# Varying the interface of a minibinder against a DUF3037 protein

The starting design was an 85-residue minibinder modelled against a bacterial DUF3037 domain-containing protein.

Target sequence: MTGLSPFSYALVRVVPRIERGECVNVGVLLFCKSRDFLALGVRIDDARLAAFSPGLDLGAVRAALAGWAGTCAGDGPAEGKSLGERFGWLTAPRSTIVQPGPTHLGLTGDPEAELARLVELLVG

Starting binder sequence: MEKRIREIIELLKKVNNPLAEKMIEKANEILKNIKKMSRKELQEAFIDLVRYQKDNLNYNLMSEEKNKLYHQIGKKMIKIIKELD

This is the structural model for those sequences.
């Protein structure tokens, strides 16, 4: 039991047209309180996104993801917020081009390795 | 403890999908053996169940309602694990 820490995670999704409800997974956000870990793992394939939604503004997608990474790092409005508060902010429902999926829980001994595994398992 | 395990089983029944069926089987095995299990053995059984859920969760194909139920189930199991520590 020692060596395992609870973590929370959610998919990060691009939603080109909110009215259609279609999305493409582009990353995973993972929070592990006991290990002071909050990170965004991203895997973007421009060709795949363009094929999925030809009119998609890839620059806007990348800018939004940079904003998420900044929130994880404590930039701007996230300054002074705990990692849990940043995770809660990012996983709150929203109507933006980049959105969180449902939050789930797990146990891990290595949150960085777990994030990489989840990106491999769930993104693509 | 038995009551809490039964509560988890009732949530899994509400999910009503193949993963939930497998998890119910595992939870019932815990109930069957619970009087013969040490504190550490019980904790390990729940750790295994949490790991099983994570590794088999069909995140992309489940409704929002089922995702919420699995989140609740995961939360209950992790709380039990921490209390048995």
């Amino acid at each position: 039991m020692t060596g395992l820490s609870p973590f929370s995670y959610a998919l990060v999704r691009v939603v080109p047209r909110i009215e259609r409800g279609e999305c493409v997974n582009v990353g995973v956000l993972l929070f592990c309180k006991s290990r002071d870990f909050l990170a965004l793992g991203v895997r973007i394939d421009d060709a795949r996104l363009a094929a999925f939604s030809p009119g998609l503004d890839l620059g806007a997608v990348r800018a939004a993801l940079a904003g998420w990474a900044g929130t994880c790092a404590g930039d701007g409005p996230a300054e002074g917020k705990s990692l849990g508060e940043r995770f809660g902010w990012l996983t709150a429902p929203r109507s933006t081009i980049v959105q969180p999926g449902p939050t789930h829980l797990g146990l891990t001994g290595d949150p960085e390795a777990e994030l990489a595994r989840l990106v491999e398992l769930l993104v693509g | 403890m038995e009551k809490r395990i039964r509560e988890i089983i009732e949530l899994l029944k509400k999910v009503n999908n193949p993963l939930a069926e497998k998890m119910i089987e595992k939870a019932n095995e815990i109930l069957k053996n619970i009087k013969k299990m040490s504190r550490k053995e019980l904790q390990e059984a729940f750790i295994d169940l949490v790991r099983y859920q994570k590794d088999n969760l069909n995140y992309n194909l489940m409704s929002e309602e089922k995702n919420k139920l699995y989140h609740q189930i995961g939360k209950k199991m992790i709380k039990i694990i921490k209390e048995l520590d």

Binder helices 3 and 4 lay along the target strand running from Pro102 to Leu107. From helix 3, Val50 met target Gly106 and Leu107, while Lys54 formed a salt bridge with target Glu114. Helix 4 lined the strand with Asn67, His71, Lys75 and Ile78. The connecting loop set Leu57 and Tyr59 against target His104, and at the other end binder Gln43, Ile47, Ile81 and Asp85 gathered around target Met1.

All structures and binding outcomes were computed, not measured. Each design was made from, and compared with, the current lead, initially the starting design.

## Design 1: N58R

The predicted effect of N58R on binding was a large reduction. Binder Asn58, in the loop, had made no steady contact with the target, and the arginine variant could not be placed reliably. The contacts did not explain the loss.

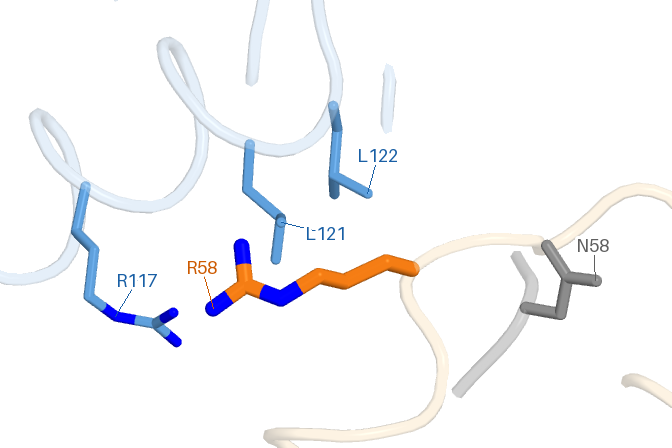
N58R overlaid on the earlier pose, with the old side chain gray, the new one orange, and target Arg117, Leu121 and Leu122 blue. In every panel, a dashed line is a polar contact in that particular model; a bond that most other predictions lack is treated as absent in the text.

## Design 2: N60D

The prediction for N60D was a large loss of binding. Loop residue Asn60 had only grazed target Leu11, Arg13 and Asn25, yet with aspartate no convincing complex emerged. Since the two side chains are similar in size, the added charge or the lost amide hydrogen-bond donor may have been responsible.

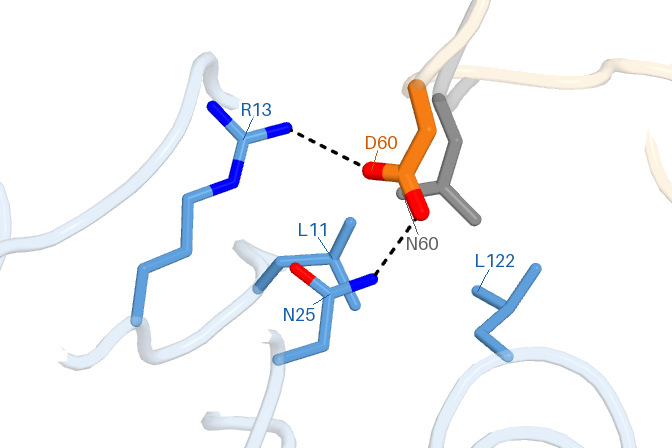
N60D with target Leu11, Arg13, Asn25 and Leu122.

## Design 3: Y59P

The Y59P variant was predicted to bind far more avidly than the current lead. Binder Tyr59 had hydrogen-bonded to the backbone of target Leu11 and Pro102. Proline gave up those bonds and the contacts with target Arg13 and Gly101, but kept Leu11, Pro102 and His104 and added Leu122. Elsewhere, binder Lys54 and Lys82 gained packing against target Glu114 and Pro6, respectively.

Proline restricts the backbone and offers a compact nonpolar ring, so it may have steadied the loop against this largely hydrophobic patch. This design became the current lead.

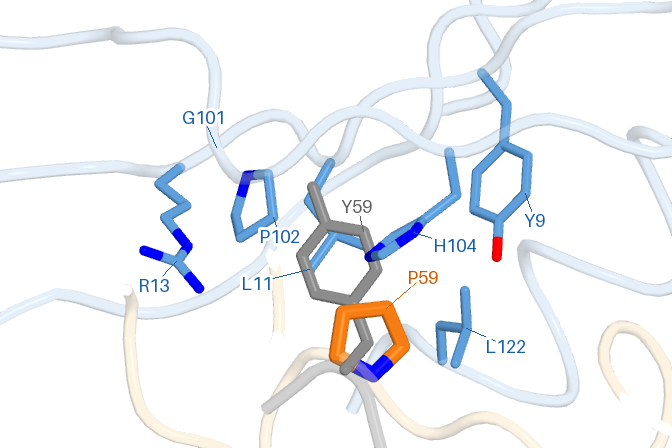
Y59P among target Leu11, Arg13, Pro102, His104 and Leu122.

## Design 4: I78L

For the I78L variant, modelled binding deteriorated. In helix 4, Ile78 had touched target Pro6, Leu105 and Gly106. Leucine reached Leu105 and Leu107, and binder Lys82 also lost its contact with Pro6. Moving the side-chain branch preserves hydrophobicity, so shape probably mattered here. Isoleucine stayed.

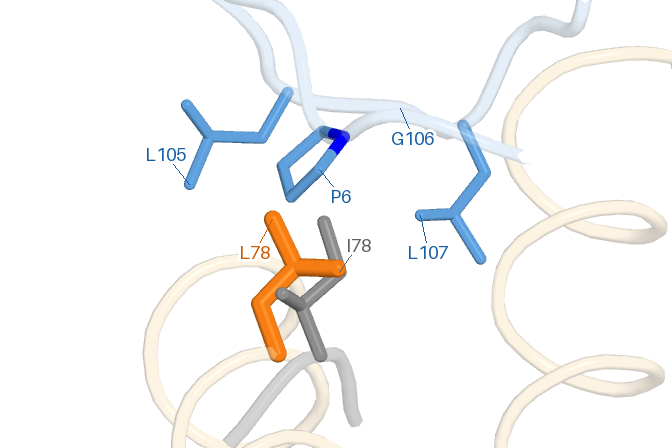
I78L with target Pro6, Leu105, Gly106 and Leu107.

## Design 5: Q43V+L57E

Introducing Q43V+L57E sharply decreased predicted affinity and left the binding mode uncertain. Gln43 in helix 3 had rested on target Met1, and Leu57 in the loop on target His104. Replacing a packed leucine with a carboxylate could carry a desolvation cost, but neither mutation was tested alone. Both were dropped.

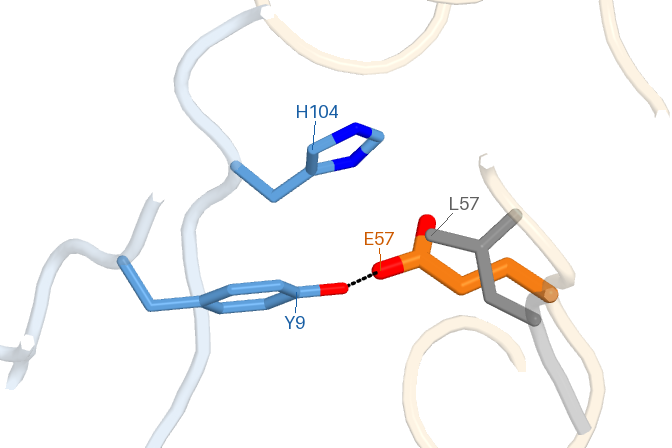
L57E beside target Tyr9 and His104.

## Design 6: I81K

In this binder, I81K greatly reduced computed binding. Ile81, near the end of helix 4, had made a nonpolar contact with target Met1. The lysine variant had no dependable placement, perhaps because a charged group suited that hydrophobic site poorly.

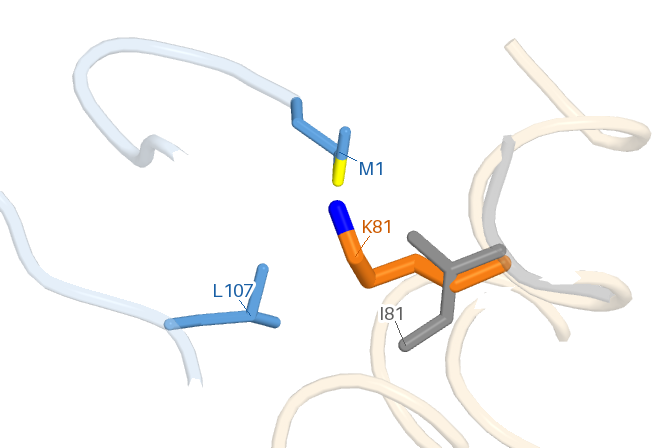
I81K overlaid on the earlier pose, near target Met1 and Leu107.

## Design 7: N67R

Judged against the current lead, the expected effect of N67R was much weaker binding. Asn67 in helix 4 had nestled against target Pro102 and His104 and hydrogen-bonded to the histidine. No reliable complex was obtained with arginine, which may be too long to reproduce that close polar fit.

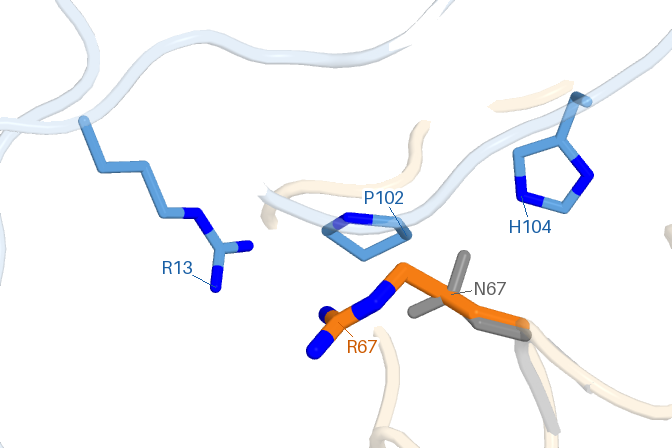
N67R overlaid on the earlier pose, with target Arg13, Pro102 and His104.

## Design 8: I47H

The computed verdict on I47H was a large loss of binding. Ile47 in helix 3 had lain against target Leu4 and Leu107 in the current lead. A polar imidazole is plausibly a poor partner for these leucines, although the variant's model was too uncertain to show its contacts.

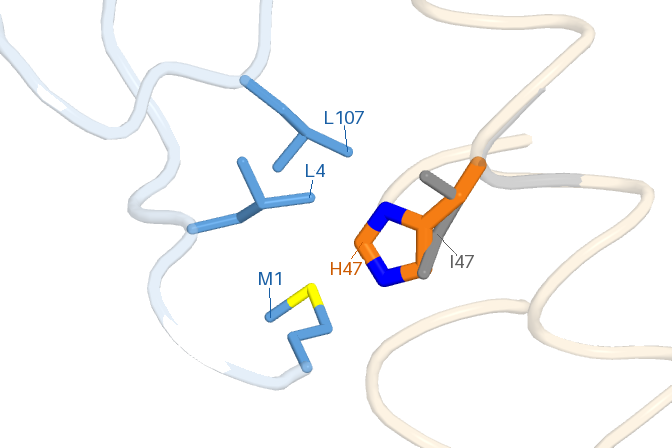
I47H overlaid on the earlier pose, with target Met1, Leu4 and Leu107.

## Design 9: N67M+K75W

The N67M+K75W variant was expected to bind far less avidly than the current lead, and it found no clear position on the target. Methionine cannot reproduce the hydrogen bond from binder Asn67 to target His104, while tryptophan added bulk where binder Lys75 had met target Leu105. Either change to helix 4 could have caused the loss.

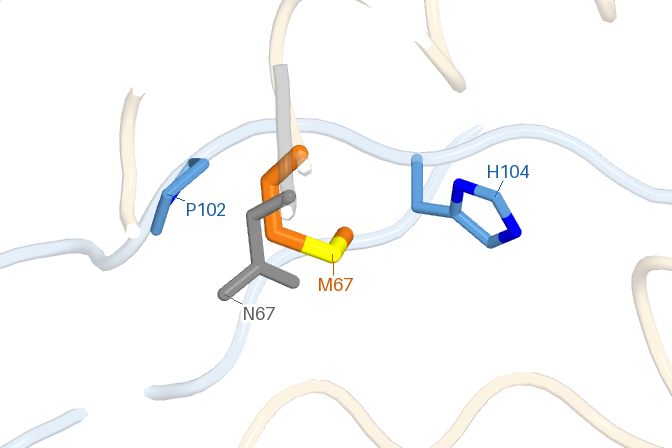
N67M beside target Pro102 and His104.

## Design 10: K54H+L57H

For the K54H+L57H variant, predicted binding deteriorated sharply. In helix 3, His54 replaced the lysine's salt bridge with hydrogen bonds to target Glu114 and Arg117, and touched Phe7, Tyr9, Gly106 and Leu118. In the loop, His57 kept the contact with target His104, and binder Arg51 newly reached target Leu107.

However, binder Pro59 and Asn67 both parted from target Pro102, and Asn67 lost its hydrogen bond to His104. That disruption may have outweighed the new contacts, though it could not be assigned to either mutation. The pair was not kept.

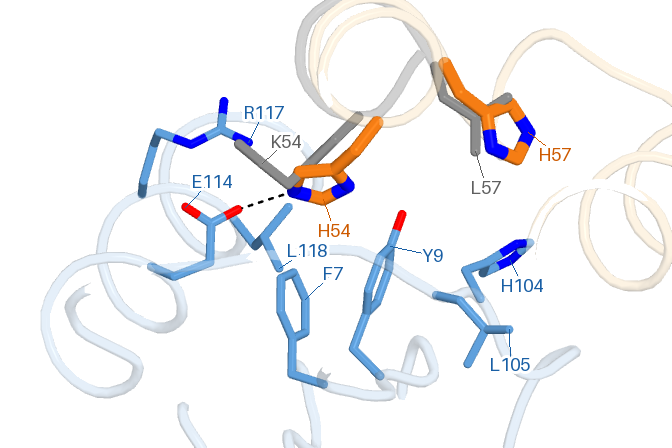
K54H+L57H with target Phe7, Tyr9, His104, Glu114, Arg117 and Leu118.

## Design 11: D48N+N67R

Introducing D48N+N67R greatly decreased modelled affinity, with no trustworthy complex. Asp48 in helix 3 had lacked a steady target contact, whereas binder Asn67 had bonded to target His104. N67R alone had already caused a large loss, and neutralizing Asp48 did not rescue it.

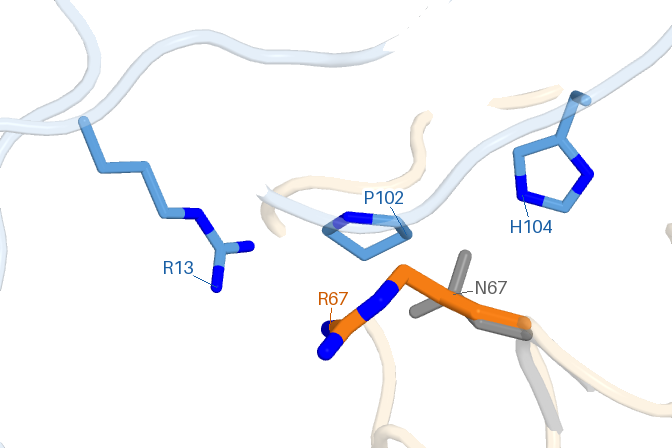
N67R from this pair overlaid on the earlier pose, near target Arg13, Pro102 and His104.

## Design 12: N58W

In this binder, N58W was predicted to reduce binding severely. Loop residue Asn58 had brushed target Leu122 in the current lead. A large aromatic ring might seem a good match for a nearby leucine, but the variant could not be positioned with confidence, and so light a contact did not reveal why.

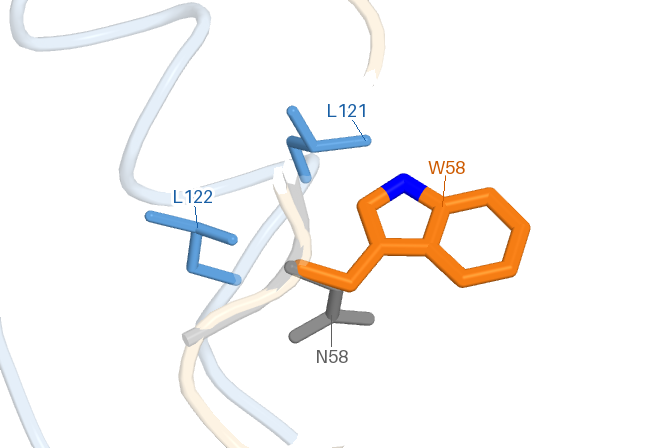
N58W overlaid on the earlier pose, beside target Leu121 and Leu122.

## Design 13: N60Y

The modelled effect of N60Y on binding was a steep reduction. With Pro59 next to it in the loop, binder Asn60 had hydrogen-bonded to target Asn25 and the backbone of Leu122. Tyrosine left the complex ill-defined, possibly because its bulky ring could not stand in for the small amide.

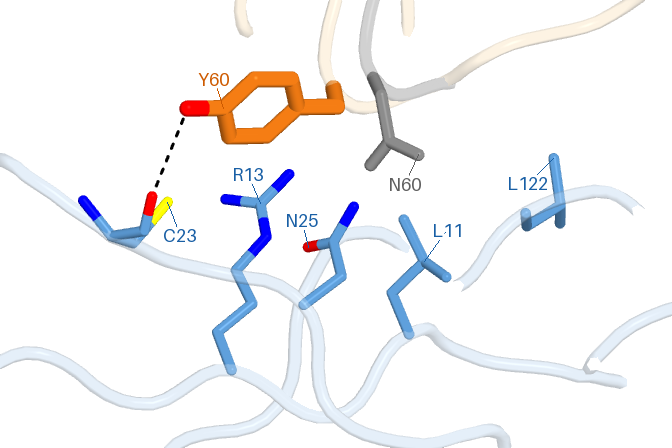
N60Y among target Leu11, Arg13, Cys23, Asn25 and Leu122.

## Design 14: N60H+H71Q

The prediction for N60H+H71Q was a large loss of binding, without a credible arrangement of the two proteins. Both mutations replaced hydrogen-bonding residues: Asn60 had tied the loop to target Asn25 and Leu122, and His71 in helix 4 had bonded to the backbone of target Thr103 while touching Leu105. Their separate costs remained unknown.

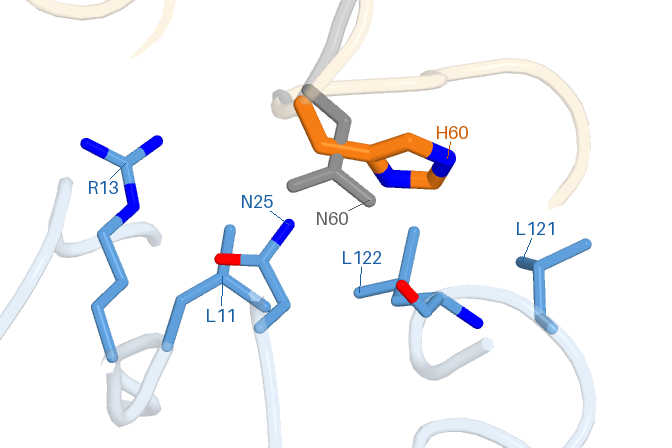
N60H overlaid on the earlier pose, with target Leu11, Arg13, Asn25 and Leu122.

## Design 15: D85M

The D85M variant was predicted to bind less avidly than the current lead. The binder's terminal Asp85 had hydrogen-bonded to the backbone of target Met1, which the new methionine only skimmed. Binder Ile78 also shifted from target Gly106 to Leu107. A glancing contact apparently did not repay the lost bond, and the lead still carried Y59P alone.

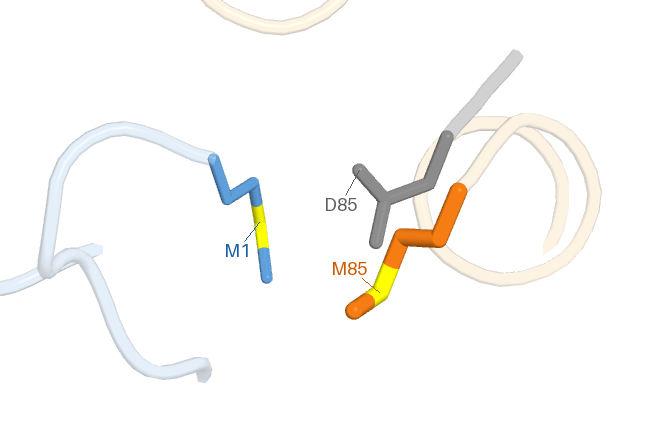
D85M beside target Met1.

## Design 16: V50Q

For the V50Q variant, computed binding improved. In helix 3, glutamine preserved valine's packing against target Gly106 and Leu107 and added a hydrogen bond to the Leu107 backbone. Binder Ile78 and Ile81 gained contact with Leu107 as Ile47 lost it, and binder Lys82 left target Pro6.

An exposed strand can offer backbone groups that an amide satisfies and a valine side chain cannot, which may explain the gain. V50Q joined Y59P in the current lead.

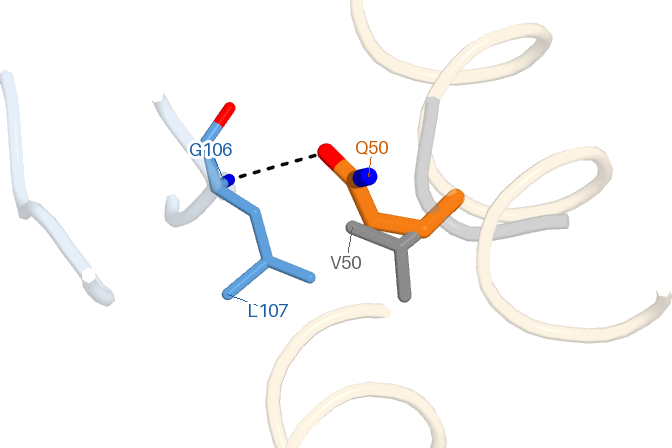
V50Q against target Gly106 and Leu107.

## Design 17: K54Q+L57G

Introducing K54Q+L57G decreased expected affinity. Binder Gln54 kept a hydrogen bond that lysine had made to the backbone of target Leu107 and touched Gly106, but gave up Phe7 and the Glu114 salt bridge. Binder Gly57 had no side chain to lay against target His104.

Binder Gln50 also lost its Gly106 contact and backbone bond, while Ile47 moved from target Leu4 to Leu107. Lost packing, lost charge pairing or a looser loop could each have contributed. Neither mutation was kept.

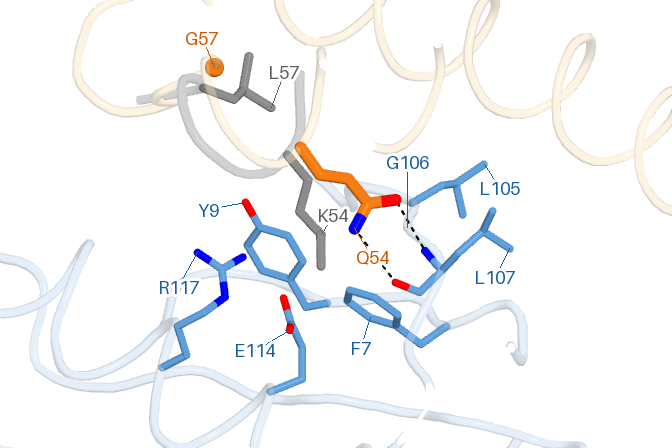
K54Q+L57G with target Phe7, Gly106, Leu107, Glu114 and Arg117.

## Design 18: K54H+N58R

In this binder, K54H+N58R boosted predicted binding. Binder Lys54 had paired with target Glu114 but sat near the like charge of Arg117. Histidine gave up the salt bridge and the bond to the Leu107 backbone, instead hydrogen-bonding to both charged residues and packing against target Phe7 and Leu118. A mostly neutral ring that can donate and accept hydrogen bonds plausibly suited this mixed site.

In the loop, Arg58 lay against target Leu121, where asparagine had only brushed Leu122. Binder Ile47 gained target Met1, and Gln50 lost its bond to Leu107.

Both mutations entered the current lead, and neither could take sole credit. N58R had fared badly in the starting design, as had K54H alongside L57H, so their value probably depended on the surrounding sequence.

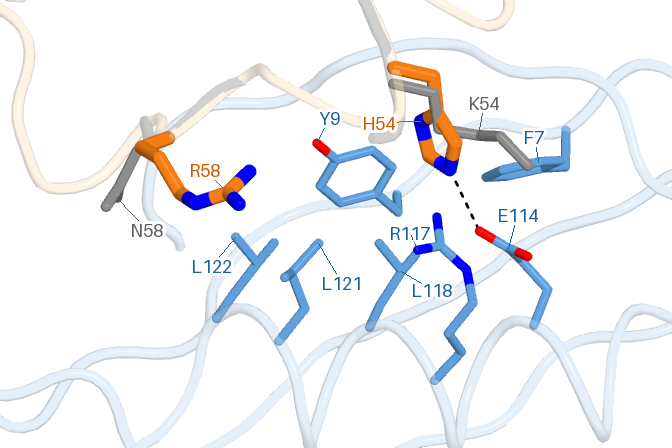
K54H+N58R with target Phe7, Glu114, Arg117, Leu118, Leu121 and Leu122.

## Design 19: N60D+N67L

The computed effect of N60D+N67L was a large reduction in binding, with no well-defined complex. Binder Asn60 had lightly touched target Leu11, Asn25 and Leu122, and Asn67 had supplied a hydrogen bond to target His104 that leucine cannot make. Earlier designs altered at either position had also suffered, so both mutations may have contributed.

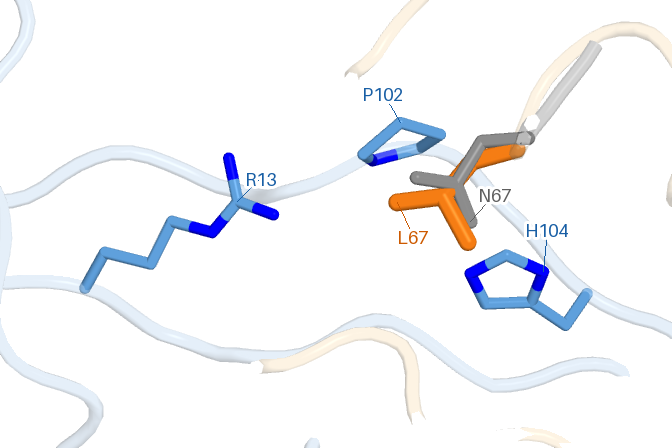
N67L near target Arg13, Pro102 and His104.

## The final design and the target's preferences

Design 18 ranked highest. It carried V50Q+K54H+N58R+Y59P, had a confidently modelled interface and was predicted to bind far better than the starting design.

Final binder sequence: MEKRIREIIELLKKVNNPLAEKMIEKANEILKNIKKMSRKELQEAFIDLQRYQHDNLRPNLMSEEKNKLYHQIGKKMIKIIKELD

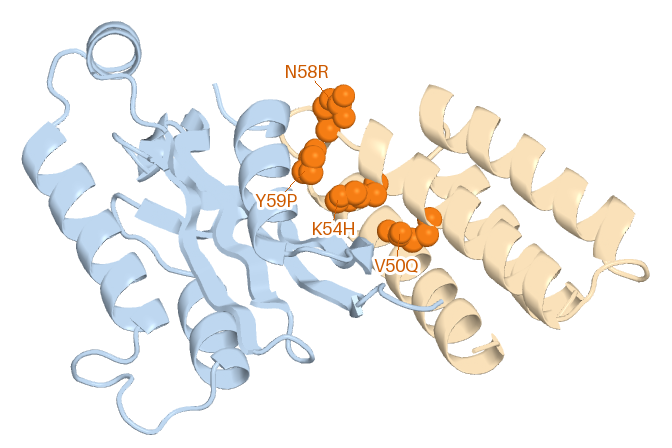
The final complex, with the target pale blue, the binder pale orange and side chains that differ from the start as orange spheres.

The predictions favored a binder that met the target's Pro102 to Leu107 strand with both packing and hydrogen bonds. In the final model, binder Gln50 bonded to the backbone of target Leu105, His71 to the backbone of Thr103, and Asn67 to His104, while binder Leu57 and Lys75 packed alongside. Near target Met1, Leu4, Pro6 and Leu107, the preference was for isoleucine at binder positions 47, 78 and 81, with a hydrogen-bonding aspartate at 85.

In the binder loop, the predictions favored a compact proline at 59 and a small neutral amide at 60. With Pro59, Gln50 and Leu57 present, they also favored the pairing of His54 and Arg58 against the target helix bearing Glu114, Arg117 and Leu121.

They disfavored histidine at 47, lysine at 81, altered branching at 78, tryptophan at 58 and methionine at 85. Every design that replaced binder Leu57, Asn60 or Asn67 was predicted to bind worse, although Leu57 was only ever changed together with another residue.